# An antibody Fv against a Chloroflexota ester cyclase

Target, an ester cyclase from Chloroflexota: MAPGRGRKMSKENKDIVRRFLTELQNNKNLEIINELVSDDFVGHTAEIRGTAELKKVVGDNLSAFPVATITIEAQASEDDLVFTRYTTEGVHEGVYRGVAPTMEPVSYTVDTIHHLAGGKITEGWRIVDRLDIVHQIGAVT

Starting Fv: VH: QVQLVQSGAEVKKPGASVKVSCETSGYTFTDYGISWVRQAPGHGLEWMGWIKPDNGTTNYAQKLQGRVTMTTDTSTSTAYMELRSLRSDDTAVYYCARVKGLFMKLDYWGQGTLVTVSS VL: DIQMTQSPSSVSASVGDRVTITCRASQGVRSWLAWFQHKPGKAPKLLIYAAKRLQSGVPSRFSGSGSGTDFTLTISSLQPEDFATYYCQQNDDKRLTFGQGTRLEIK

The site lies mostly on the target's strands. In VH CDR3, K100 and K105 form salt bridges with target E73 and E89, respectively, while L102 and F103 rest against the surface around target E89. VH Y32 meets target T71, and VL A50 meets target P105. On the target's helices, R18 pairs with VH D31 and Q136 hydrogen-bonds to VL R53.

All structures and outcomes here come from computation, not from measurement. Numbering is sequential along each chain, and each step starts from the best design so far.

## The VH loops on the target's strands

Step 1 combines VH Y32S and VH L102Y, and the takeaway is that predicted binding deteriorates sharply. VH Y32 ordinarily lies against target T71, while VH L102 fits against target V67, E89 and G90 and makes a backbone hydrogen bond to E89. The variant cannot be placed reliably. Serine may be too small or tyrosine too bulky, but the effects are not separated.

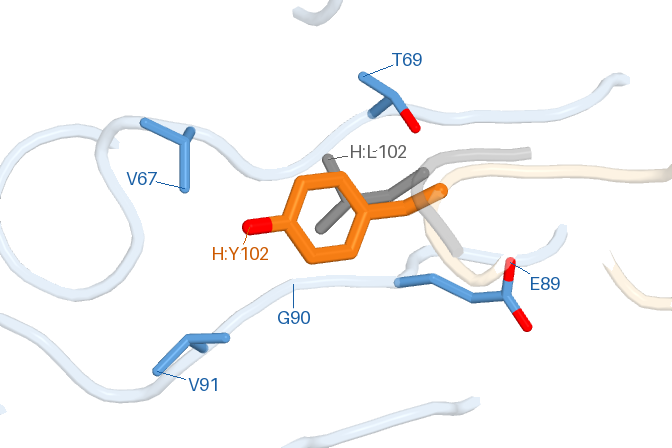
VH L102Y near target V67, E89 and G90, with the old side chain in gray, the new one in orange and target residues in blue. In every panel, a dashed line is a polar contact in that particular model; the description keeps to bonds found in a majority of the models.

Checked in silico, step 2, VH Y32S with VH K105H, looks like a major downgrade. No dependable pose emerges. Histidine is shorter than lysine and mostly neutral, so it probably cannot keep the salt bridge to target E89, and serine again removes the ring that meets target T71.

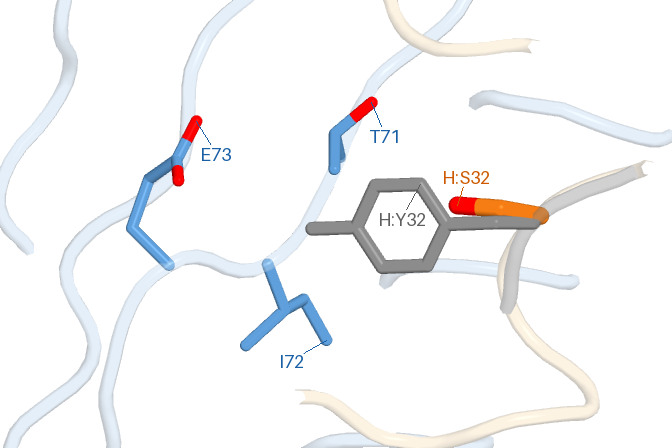
VH Y32S, overlaid on the earlier design's pose, near target T71, I72 and E73.

## VH CDR3 and the VL CDR2 region

In step 3, what VH K100R and VL R53K do to predicted binding is strengthen it. VH R100 keeps the lysine's contact with target T71 and its salt bridge to E73. VL K53 retains the hydrogen bond to target Q136, and now also nestles against P105 and V106 and bonds to the P105 backbone. The new contacts point to VL, though neither substitution is tested alone. Both carry forward.

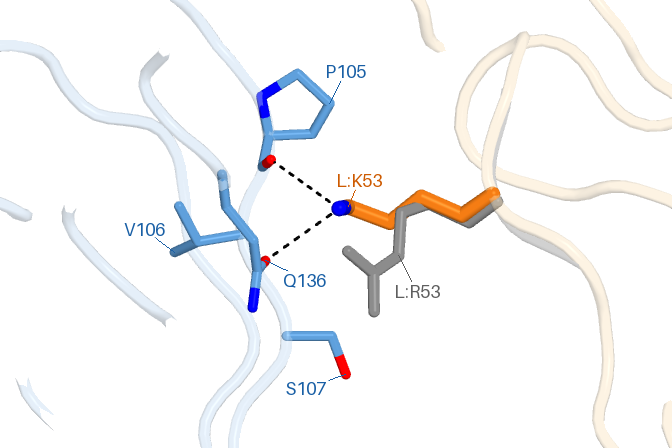
VL R53K beside target P105, V106, S107 and Q136.

For step 4, VH G101E with VL Y49I, the takeaway is a steep fall in predicted binding. VH G101 only grazes target T71 and E89, as the framework residue VL Y49 does target E89 and S107. These faint contacts explain little, and the variant's placement is uncertain. One possibility is that glutamate crowds the loop and repels target E89.

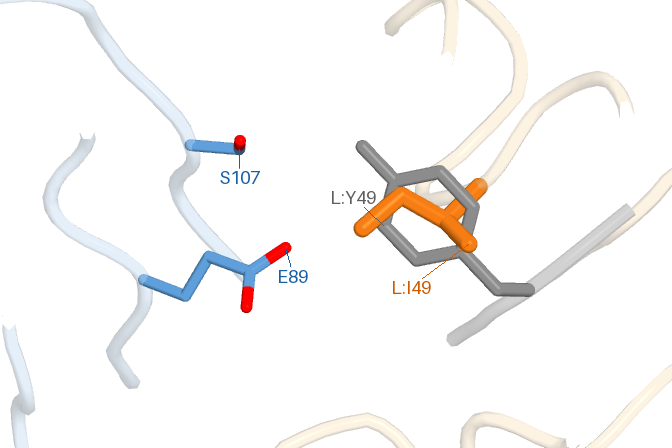
VL Y49I near target E89 and S107.

## Around target T71 and E89

Modelled together in step 5, VH R100I and VH L102F look like a severe downgrade. Isoleucine cannot replace the arginine's salt bridge to target E73, and a rigid ring may fit poorly where leucine meets target V67, E89 and G90. Without a trustworthy pose, both explanations remain inferences.

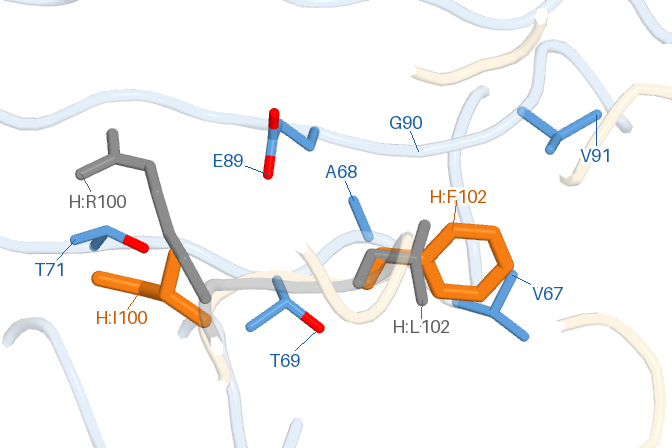
VH L102F and VH R100I near target V67, T71, E89 and G90.

Step 6 introduces VH Y32R and VH G101N, and their predicted effect is to weaken binding greatly. Both original residues sit by target T71, and the model finds no convincing arrangement for their replacements. Arginine lacks tyrosine's aromatic face. Asparagine is neutral, so if VH position 101 contributes here and in step 4, space or backbone flexibility may matter more than charge.

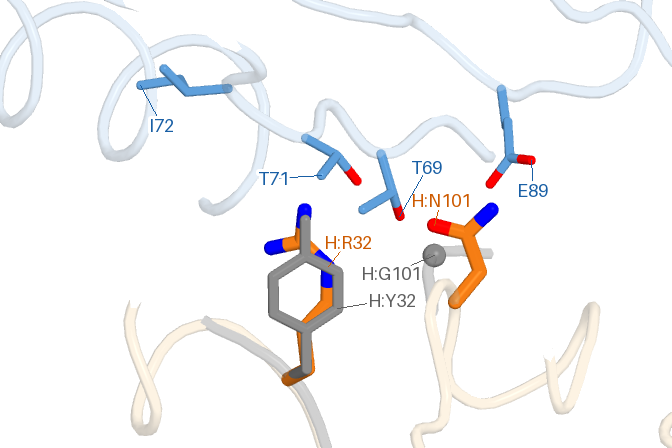
VH Y32R and VH G101N, overlaid on the earlier design's pose, near target T69, T71, I72 and E89.

The takeaway for step 7, VH G101E with VH L102F, is that computed binding deteriorates badly. VH E101 holds no stable contact with the target. VH F102 covers the leucine's patch and extends to target V91, but the backbone hydrogen bond to target E89 disappears. VH R100 also gains contact with target E89. The extra packing apparently cannot make up for a disturbed loop.

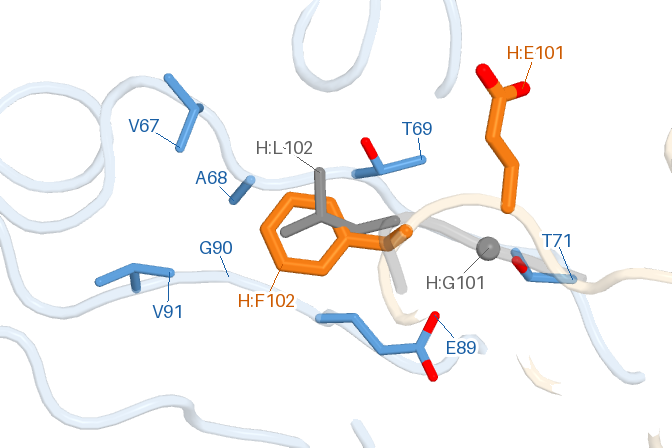
VH L102F and VH G101E near target V67, T71, E89, G90 and V91.

Checked computationally, step 8, VH Y32R with VH F103R, looks like a large downgrade. It removes one ring from target T71 and another from target E89 and P105, leaving no well-defined pose. Despite the target's nearby glutamates, positive charge seems a poor exchange for aromatic packing.

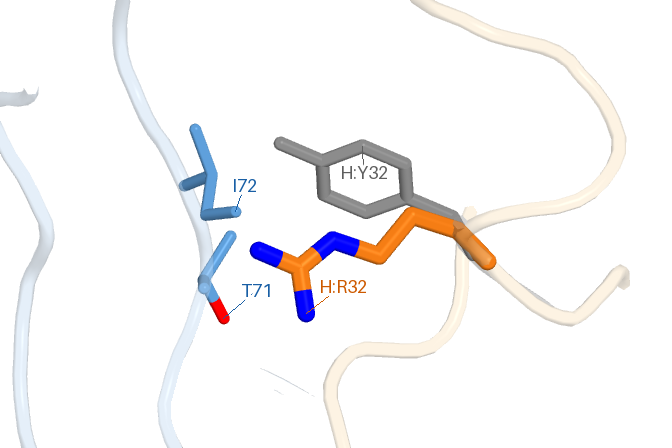
VH Y32R, overlaid on the earlier design's pose, beside target T71 and I72.

## The helical edge at target R18

What VH D31W and VL W32K do in step 9 is weaken predicted binding considerably. VH W31 lies against target R18 and I72 but gives up the salt bridge to R18. VL K32 loses the tryptophan's light touch on target V67 and V91. Elsewhere, VH L102 loses target V67 and VL K53 loses its bond to the target P105 backbone, suggesting that the disturbance spreads across the interface.

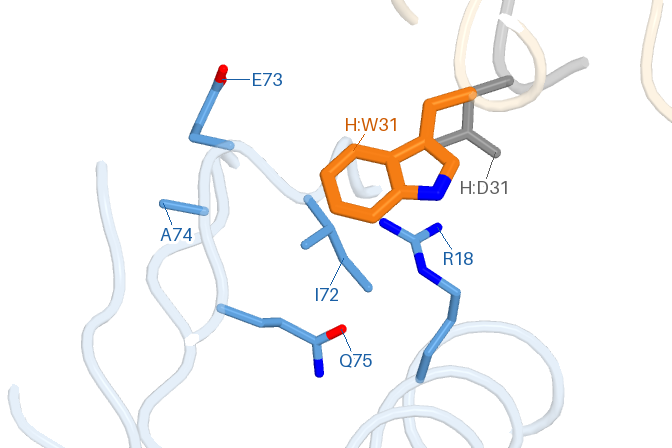
VH D31W near target R18, I72 and E73.

Step 10 pairs VH D31T with VH K105F, and the takeaway is much poorer predicted binding. Both replacements are neutral, so neither salt bridge, to target R18 or to target E89, can survive. That loss plausibly explains why the variant has no reliable placement.

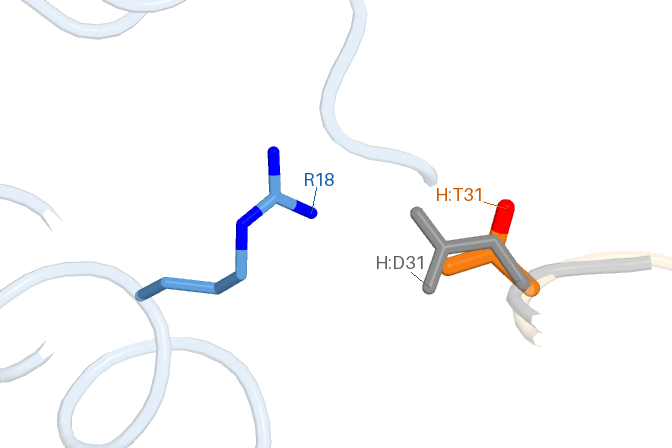
VH D31T, overlaid on the earlier design's pose, beside target R18.

## From target P105 across to E73

In silico, step 11, VH R100K with VL K53G, looks like a substantial downgrade. VH K100 keeps the salt bridge to target E73 but no longer rests on T71. VL G53 gives up the contacts with target P105, V106 and Q136. Since the starting design also has VH K100, the missing VL side chain is the likelier cause.

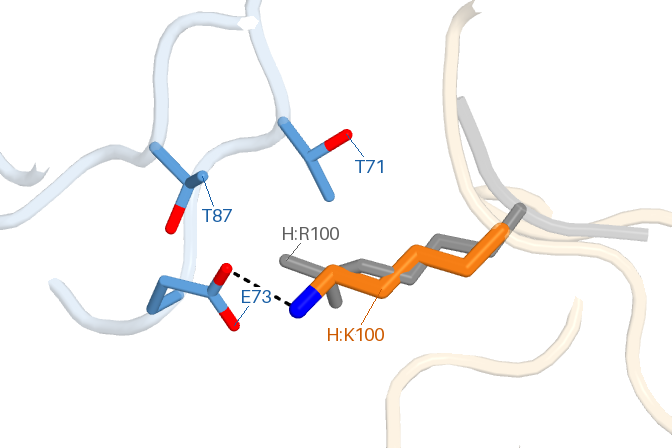
VH R100K near target T71, E73 and T87.

In step 12, what VH T57E and VL S31V do to modelled binding is strengthen it. VH position 57 makes no lasting target contact before or after. VL V31 reaches target P105, whereas serine had no steady partner. A small hydrophobic side chain suits the proline ring, although an indirect contribution from VH E57 remains possible. Both substitutions join the best design so far.

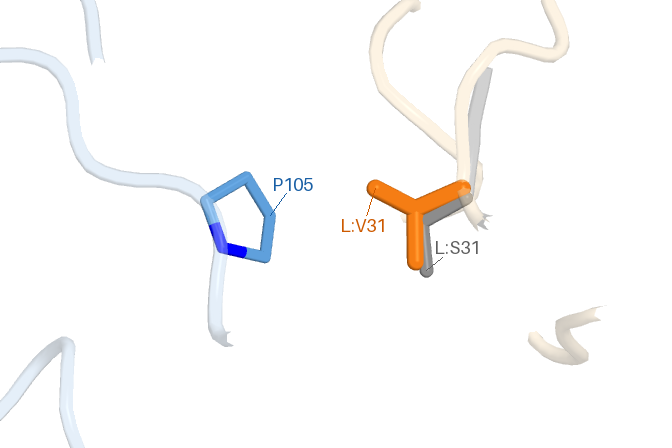
VL S31V beside target P105.

For step 13, VH L102S with VL K53R, the takeaway is that expected binding drops steeply. The pose is unresolved. Serine probably leaves the leucine's patch on target V67, E89 and G90 underfilled, while the return to arginine may undo the lysine's contacts with target P105 and V106.

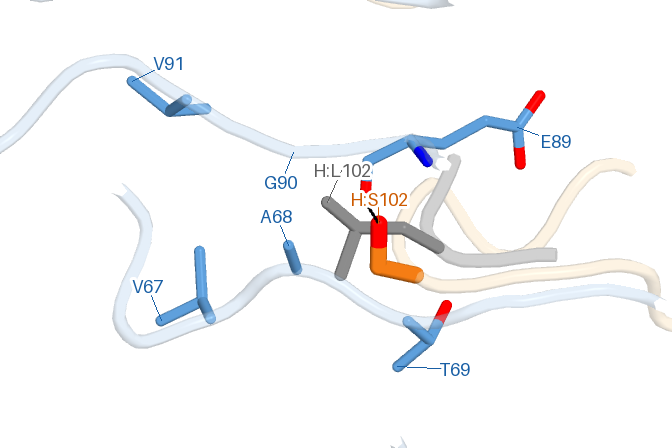
VH L102S near target V67, T69, E89 and G90.

Checked in silico, step 14, VH K52Y with VH R100Y, looks like an upgrade. Neither residue at VH position 52 engages the target steadily. Going into this step, VH R100 touches target T71, forms a salt bridge with E73 and hydrogen-bonds to T87. VH Y100 hydrogen-bonds to both target E73 and T87 and lies against T71, E73 and E89. Broader packing may compensate for the lost charge, though the two substitutions are not separated. Both are kept.

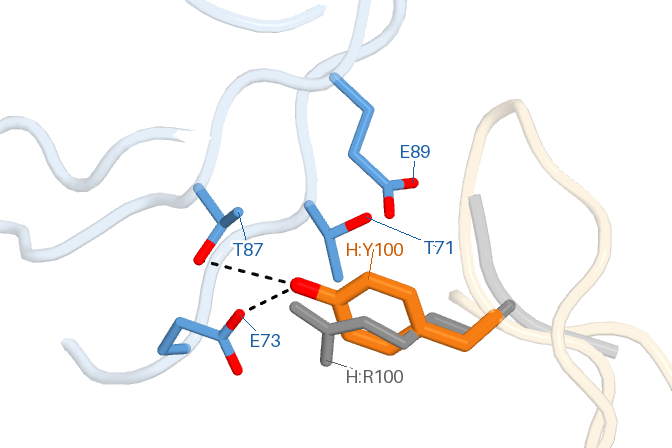
VH R100Y among target T71, E73, T87 and E89.

## The whole interface

The best design overall comes from step 14 and carries VH K52Y, T57E and K100Y with VL S31V and R53K: VH: QVQLVQSGAEVKKPGASVKVSCETSGYTFTDYGISWVRQAPGHGLEWMGWIYPDNGETNYAQKLQGRVTMTTDTSTSTAYMELRSLRSDDTAVYYCARVYGLFMKLDYWGQGTLVTVSS VL: DIQMTQSPSSVSASVGDRVTITCRASQGVRVWLAWFQHKPGKAPKLLIYAAKKLQSGVPSRFSGSGSGTDFTLTISSLQPEDFATYYCQQNDDKRLTFGQGTRLEIK

It is predicted to bind far better than the starting Fv, with a confidently modelled interface. Unchanged residues also take part: VL W32 rests on target V67, VL Y49 hydrogen-bonds to target S107, and VL K52 forms a salt bridge with target E104.

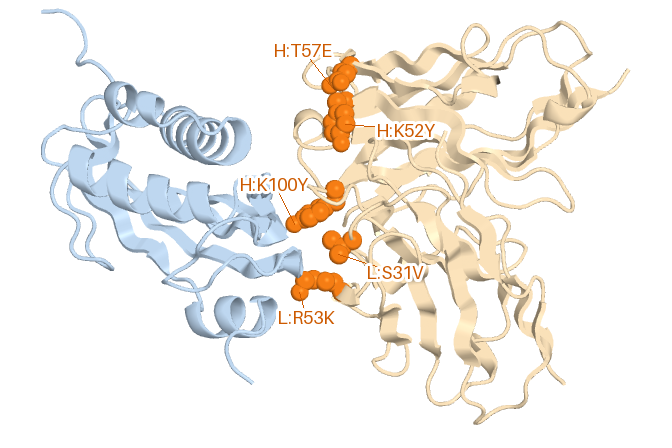
The final complex, with the target in pale blue, the binder in pale orange and side chains that differ from the start as orange spheres.

The predictions favor a closely fitted VH CDR3 over the target's strands: a side chain at 100 that both packs and hydrogen-bonds, such as tyrosine, followed by glycine at 101, leucine at 102 and phenylalanine at 103. They also favor an acid at VH 31 for target R18, a base at VH 105 for target E89, and a ring at VH 32 for target T71. Around target P105, the preferred combination is a small hydrophobic residue at VL 31 and lysine at VL 53, with VL W32 and Y49 retained.

The changes to avoid appear to be neutralizing VH D31 or K105, adding a side chain at VH 101, resizing VH L102, removing the contacting aromatic rings, and stripping the side chain from VL 53. Because every step changes two residues, these preferences are inferred from pairs.